# Fitting a helical minibinder to the strands of a lipocalin-type protein

A surface built from β-strands offers a binder an awkward mixture: leucines and valines that favor burial, bordered by arginines and a glutamate that need water or a polar partner. That was the problem posed by this lipocalin/cytosolic fatty-acid binding domain-containing protein from Eurotiales, for which the starting design was a 79-residue minibinder.

Target: MASPPENTTPLGEWVDHIIYLTFFQPDDELSEQTIESSFSRDLKVRINGTALTYEDYKNAIAKNRAQYEFSVESNRELLASREPSEAPHSGGSVAHISTFTVKDKQTGVVKRESTVTLATVGSVDGKKLLLELTEVYRSA

Starting binder: DEKKKKQMEELEQLLREVEDALEKHPDGDDEERFILKFLKDLAKFAMAALKNGNGDYDDVQDLIDMIKQWLEEIKQQQQ

Computed backbone of the complex, before any changes:
Amino acid sequence: MASPPENTTPLGEWVDHIIYLTFFQPDDELSEQTIESSFSRDLKVRINGTALTYEDYKNAIAKNRAQYEFSVESNRELLASREPSEAPHSGGSVAHISTFTVKDKQTGVVKRESTVTLATVGSVDGKKLLLELTEVYRSA
Amino acid sequence: DEKKKKQMEELEQLLREVEDALEKHPDGDDEERFILKFLKDLAKFAMAALKNGNGDYDDVQDLIDMIKQWLEEIKQQQQ
Repeated sequence: MASPPENTTPLGEWVDHIIYLTFFQPDDELSEQTIESSFSRDLKVRINGTALTYEDYKNAIAKNRAQYEFSVESNRELLASREPSEAPHSGGSVAHISTFTVKDKQTGVVKRESTVTLATVGSVDGKKLLLELTEVYRSA
Repeated sequence: DEKKKKQMEELEQLLREVEDALEKHPDGDDEERFILKFLKDLAKFAMAALKNGNGDYDDVQDLIDMIKQWLEEIKQQQQ
């Protein structure tokens, strides 16, 4: 029987899980299914200042998975805002900081990157969806 | 509770420092300006969490420390 995590939030755990399924596990079909089931069609993405639509981001993810292998070196939840009990929607945000490596599958070149991400999650029809994602990454 | 008041003051000062850095980098270095705007959003997120009773002291301090580190790195890259 697994012990429940201490000092982790359900919101942060959910975000970590969908990020893992989307970017870091090897099954491309599972990644696409996760995007289709867990990302809002109205998703607002900004990465290093570049705005992306849901379709742009979905396509970029598939392209990057084809060209690169992503591995997590470290990942830490910086802060999660709990959903207030009075809110009609299960909105919330989580910030995390991570270091990961990007391996070019053709050349074998590996780059290390440090990222900070702010994710905003809402409830639509009783299901959690990623609504906004802002990410900044820099060379480590 | 006294610690959280000090964290709020620290965040307010940090927000002012990020805003000052934005004014000093008007040159259209879009990446650095975007990072600074993002640091501002993170500071505001932490302040809102503290105000609503949602922020654990250590978590908020981690975010403060990260913002300070990234702000300092941006300032050094400009030298």

The structures and effects on binding described here were all computed, so they are plausible estimates and not measurements.

The binder presented its second and third helices to the target. Each mutant was compared with the parent sequence, meaning the best design up to that point.

## Mutant 1

For Leu42Phe, Phe45Tyr, Asp59Arg and Trp70Phe together, the takeaway was that predicted binding deteriorated sharply. No reliable complex emerged. In the parent, binder Leu42 and Phe45 had shared target Leu118, Trp70 had covered target Val116, Val136 and Arg138, and Asp59 had only skirted the site. Reshaping so much nonpolar surface at once may have spoiled the fit.

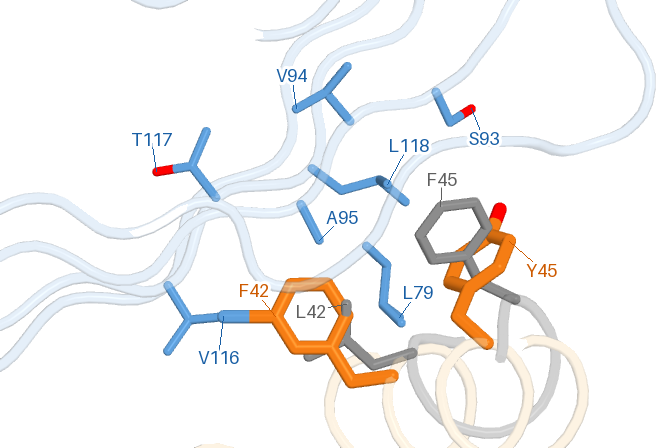
Phe45Tyr and Leu42Phe near target Leu79, Ala95 and Leu118, with old side chains gray, new ones orange and target residues blue. Throughout, dashed lines are the polar contacts of just the one model drawn; the text counts only contacts that most of the models share.

## Mutant 2

Next to the parent sequence, the Glu73Phe, Ile74Lys mutant was predicted to bind far worse, and could not be placed with confidence. Phenylalanine could not keep the salt bridge from binder Glu73 to target Arg138. Ile74 had made no lasting target contact, so a lysine there may have disturbed the binder's own packing.

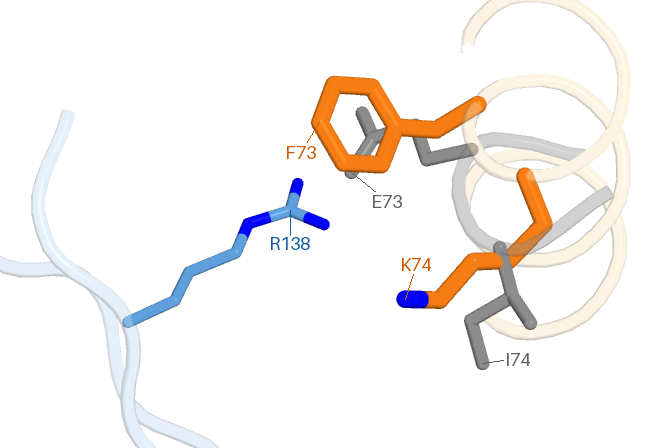
Glu73Phe and Ile74Lys beside target Arg138.

## Mutant 3

It seemed that Val60Trp, placed in the parent, was strongly unfavorable to modelled binding. The valine, on helix 3, had just brushed target Leu79, and the mutant found no convincing orientation. Presumably there was no room for an indole.

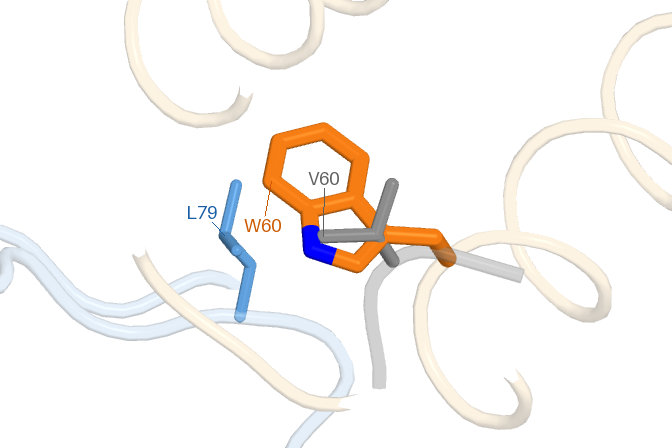
Val60Trp next to target Leu79.

## Mutant 4

With Glu31Leu, Asp62Ser, Leu63Ile and Gln77Ile, computed binding declined. Binder Leu31 settled against target Asn48, while Ser62 reduced a salt bridge with target Arg76 to a hydrogen bond. Ile63 still met target Leu78 and Leu79, and position 77 lost a marginal touch on target Arg138. The cost could not be assigned to any one mutation.

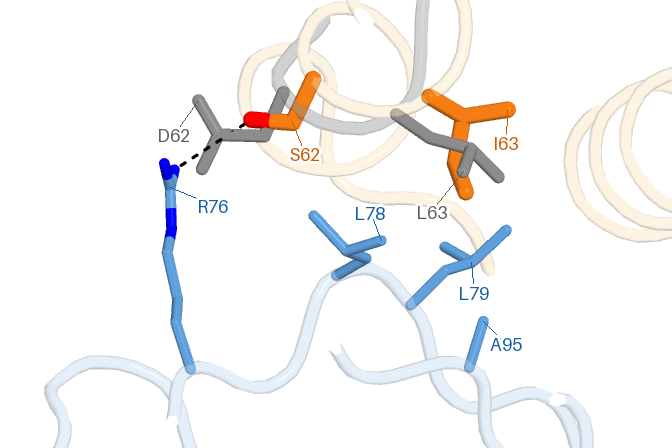
Leu63Ile and Asp62Ser with target Arg76, Leu78 and Leu79.

## Mutant 5

Compared with the parent, the Asp59Lys mutant was expected to bind far better. The aspartate, on helix 3, had hardly reached target Leu78 and Leu79. Lysine lay against both and against target Asn7, hydrogen-bonded to the Asn7 backbone, and formed a salt bridge with target Glu77. Binder Val60 also closed onto Leu79.

Lysine probably suited this spot because its methylenes could cover the leucines while its amine reached polar partners beyond them. This mutant became the parent sequence.

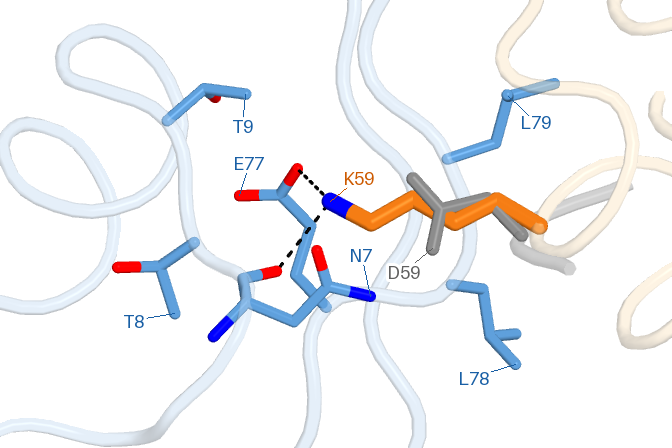
Asp59Lys among target Asn7, Glu77, Leu78 and Leu79.

## Mutant 6

Together, Asp1Ser, Arg33Tyr, Phe38Val and Lys59Glu appeared unfavorable to predicted binding. Binder positions 1 and 33 stayed clear of the target. Phe38, on helix 2, had spanned target Val116, Thr117, Leu118, Thr134 and Val136, whereas valine reached only Val136, and binder Phe34 lost contacts too. Glu59 found the backbone of target Ala80 but put a negative charge beside target Glu77. Lost packing and repulsion were both plausible causes.

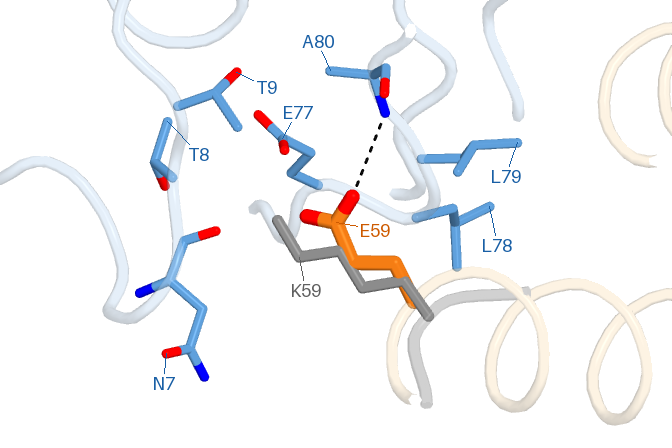
Lys59Glu near target Asn7, Glu77, Leu78, Leu79 and Ala80.

## Mutant 7

The upshot of Phe34Ile, Leu42Phe, Phe45Ser and Leu63Gln was a steep fall in predicted binding, with no trustworthy arrangement of the chains. Binder Phe34 had rested on target Arg46, Asn48, Gly49, Thr134 and Val136, and Phe45 on a patch including target Leu79, Ser93 and Leu118. Losing both rings, enlarging Leu42 and making Leu63 polar probably left little of the hydrophobic fit.

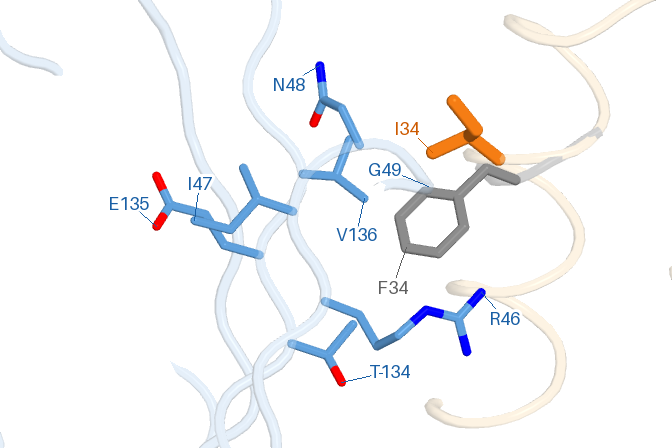
Phe34Ile, laid onto the parent's pose, with target Arg46, Asn48, Gly49, Thr134 and Val136.

## Mutant 8

Against the parent, the Asp62Ser, Met66Val mutant bound better in the model. On helix 3, Val66 traded methionine's contact with target Val116 for target Leu78 and Ile97. Ser62 gave up the salt bridge to target Arg76, while a new one appeared between binder Asp41 and target Arg46. A compact nonpolar side chain may have seated the helix better, though neither mutation was tested alone. Both were carried forward.

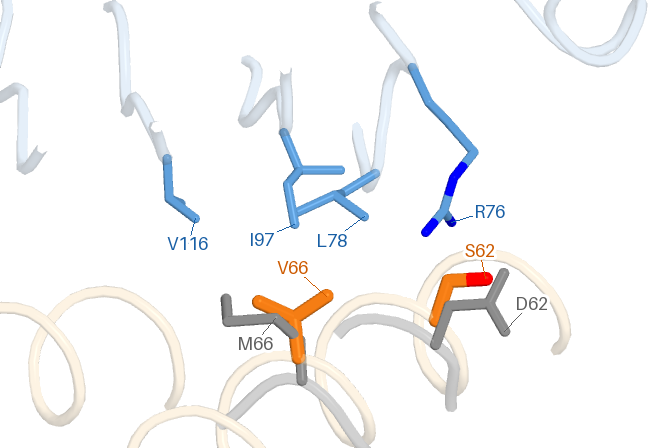
Met66Val and Asp62Ser with target Arg76, Leu78, Ile97 and Val116.

## Mutant 9

Introduced into the new parent, Ser62Glu and Glu73Gln looked unfavorable to computed binding. Binder Glu62 restored a salt bridge to target Arg76 and leaned on Leu78. Gln73 kept a hydrogen bond to target Arg138 but lost the charge pairing, and binder Lys59 slipped off target Leu79. This suggested that the bridge to Arg138 was the more valuable one.

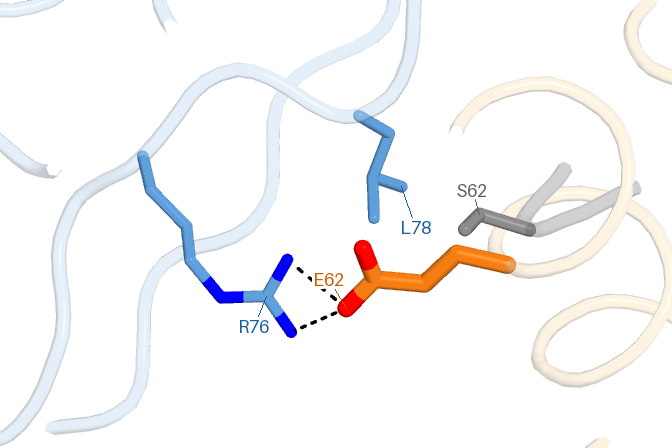
Ser62Glu beside target Arg76 and Leu78.

## Mutant 10

For Phe45Tyr, Ser62Ala, Leu63Pro and Glu73Asp, the verdict was a large drop in modelled binding. Of the phenylalanine's broad patch, binder Tyr45 retained only target Leu118. Pro63 lost target Leu78 and probably strained helix 3, since proline cannot donate a backbone hydrogen bond. The shorter Asp73 scarcely reached target Arg138, and Ala62 remained peripheral. Binder Asp41, Leu42 and Asn54 also lost contacts.

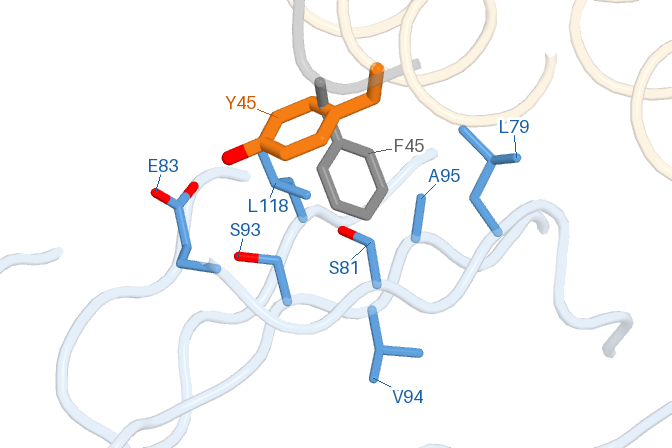
Phe45Tyr with target Leu79, Ser81, Ser93, Ala95 and Leu118.

## Mutant 11

Beside the parent, the Val60Thr mutant was predicted to bind about equally well. Valine's packing on target Leu79 loosened to a glancing contact. Threonine is nearly the same shape, so, given the tryptophan result, size seemed to matter more here than polarity. The parent kept its valine.

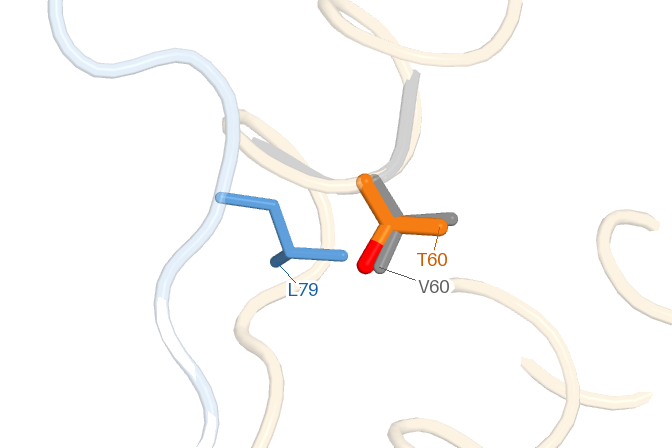
Val60Thr next to target Leu79.

## Mutant 12

Phe38Leu, Lys59Ser, Val66Gln and Glu73Met seemed, in combination, highly unfavorable to predicted binding. No dependable complex remained to inspect. The mutations removed the binder's salt bridges to target Glu77 and Arg138, shrank the side chain over target Val116 and Leu118, and put an amide where valine had met target Leu78 and Ile97. Any of these could have contributed.

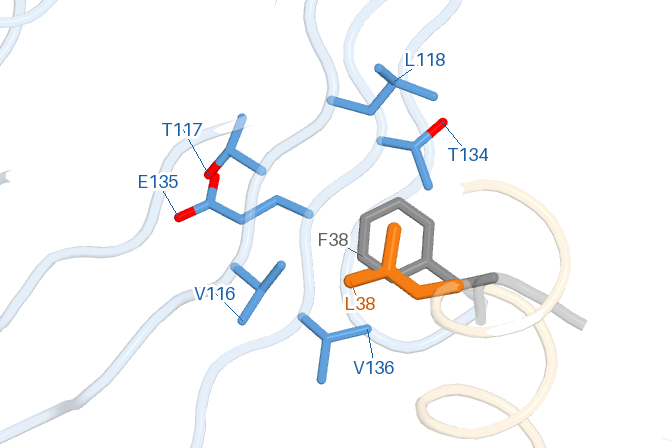
Phe38Leu with target Val116, Leu118, Thr134 and Val136.

## Mutant 13

The takeaway for Lys40Glu was that computed binding held steady. Although this position lay on helix 2, neither side chain engaged the target, which probably explained why reversing the charge mattered so little. The mutation was not retained.

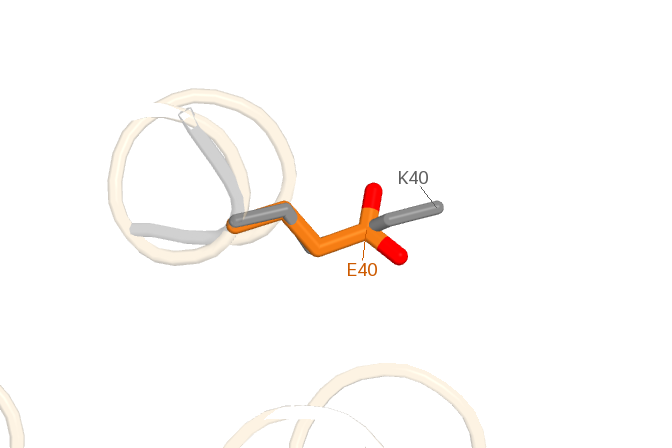
Lys40Glu, with no target residue near enough to be drawn.

## Mutant 14

Relative to the parent, the Ile35Val, Leu63Ile mutant was expected to bind worse. Binder Val35, one carbon smaller, largely withdrew from target Val136. Ile63 kept the leucine's partners, but binder Leu42 lost target Leu118 and Val66 lost target Ile97. Leu63Ile had also featured in mutant 4, hinting that β-branching there shifted the packing, although it was never isolated.

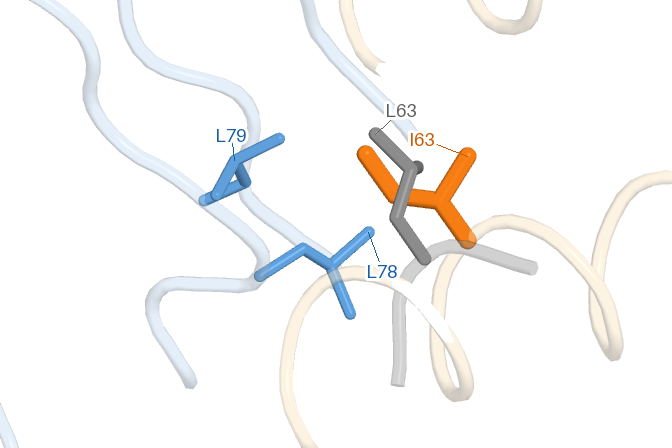
Leu63Ile against target Leu78 and Leu79.

## Mutant 15

Placed in the parent, Phe34Asp and Phe38Val appeared unfavorable to modelled binding. Binder Asp34 kept only the target loop at Asn48 and Gly49, and Val38 only target Val136. Binder Ile35, Leu42 and Phe45 picked up contacts, but these apparently could not replace two flat rings lying across the strands.

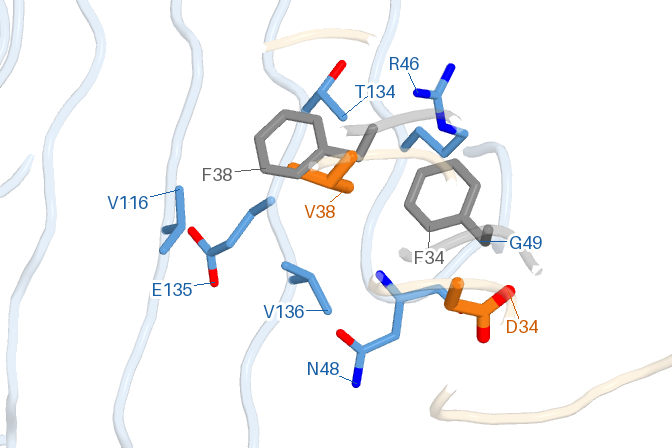
Phe34Asp and Phe38Val with target Arg46, Asn48, Gly49, Val116 and Val136.

## Mutant 16

With Phe45Tyr, Lys59Arg, Leu63Tyr and Glu73Asp, predicted binding deteriorated badly, and the binder's position became uncertain. Binder residues 45, 59 and 63 had all bordered target Leu79, so enlarging them together may have crowded it, while Asp73 shortened the reach toward target Arg138. Arginine preserved the charge at 59, but its own effect could not be separated.

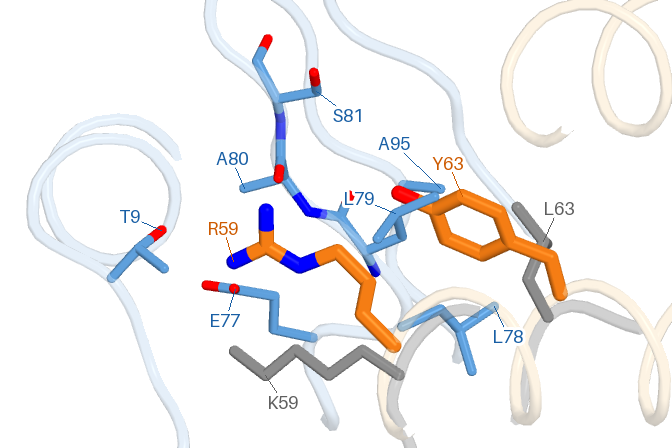
Lys59Arg and Leu63Tyr, laid onto the parent's pose, near target Glu77, Leu78 and Leu79.

## Mutant 17

Next to the parent, the Glu19Gln, His25Ala, Glu31Leu, Gln77Ala mutant was computed to bind better. On helix 2, Leu31 replaced a hydrogen bond to target Asn48 with packing against it. Binder positions 19 and 25 lay away from the target, Ala77 lost a faint contact with target Arg138, and the bridge from binder Asp41 to target Arg46 disappeared. These contacts did not clearly explain the gain, and Glu31Leu had also been part of the poorer mutant 4. All four mutations entered the parent sequence.

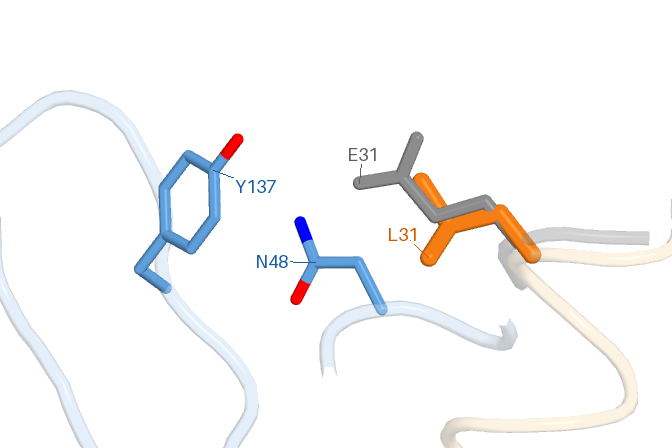
Glu31Leu beside target Asn48 and Tyr137.

## Mutant 18

Tried again in this newer parent, Phe34Asp and Phe38Val seemed strongly unfavorable to predicted binding. This time binder Asp34 formed a salt bridge with target Arg46 and a hydrogen bond to the Gly49 backbone, while Val38 again reached only target Val136. Even well-paired polar groups apparently could not make up for the lost aromatic cover.

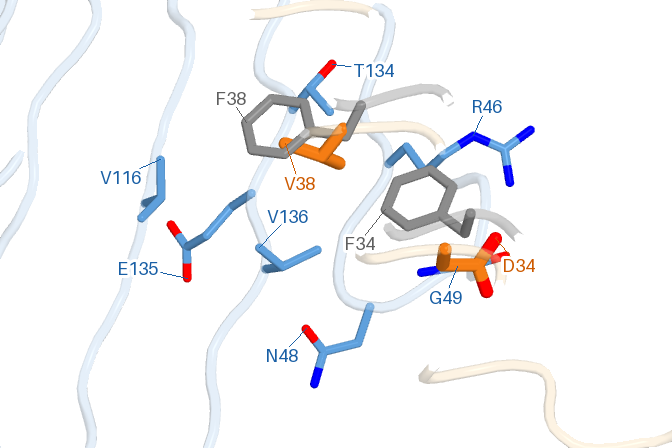
Phe34Asp and Phe38Val near target Arg46, Gly49, Thr134 and Val136.

## Mutant 19

The outcome of Ala46Pro and Ala49Val was much weaker modelled binding. Both binder alanines had only grazed target Leu79, and both replacements pressed against it. However, binder Phe38 lost target Thr117, Leu42 moved from target Leu118 to Val116, and Asn54 lost its packing on target Ser81. Proline may have bent helix 2, or the added bulk may have levered it away.

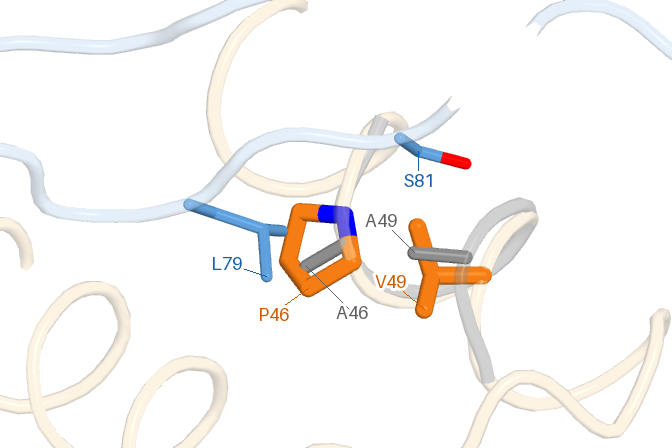
Ala49Val and Ala46Pro with target Leu79 and Ser81.

## What this target wants from a binder

The best design was mutant 17, which carried Glu19Gln, His25Ala, Glu31Leu, Asp59Lys, Asp62Ser, Met66Val and Gln77Ala. It had a confidently modelled interface and was predicted to bind far better than the starting design.

Final binder: DEKKKKQMEELEQLLREVQDALEKAPDGDDLERFILKFLKDLAKFAMAALKNGNGDYDKVQSLIDVIKQWLEEIKQAQQ

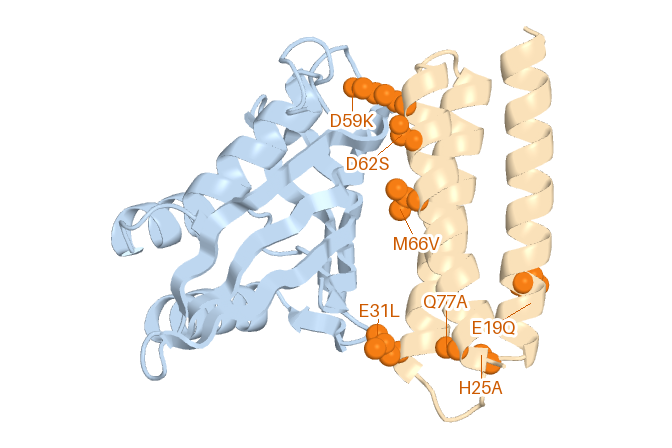
The final complex, with the target pale blue, the binder pale orange and side chains that differ from the start as orange spheres.

The predictions favored broad nonpolar coverage of the strands. Binder Phe34, Phe38 and Phe45 supplied flat rings over a surface running from target Asn48 across Val136 and Leu118 to Leu79. Ile35, Leu42 and Trp70 filled in around them, and Leu63 and Val66 covered target Leu78. Most of this evidence came from combined mutations.

At the rim, the predictions favored long charged side chains: Lys59 toward target Glu77 and Asn7, the clearest single gain, and Glu73 toward target Arg138. Binder Asn54 held target Ser81 and the Arg82 backbone, whereas a salt bridge to target Arg76 appeared dispensable. Binder position 60 accepted valine or threonine, and position 40 either charge.

The models argued against shrinking the phenylalanine pair at binder positions 34 and 38, placing an acid at 59, shortening or neutralizing Glu73, putting proline in the contact helices, and crowding target Leu79 with larger side chains.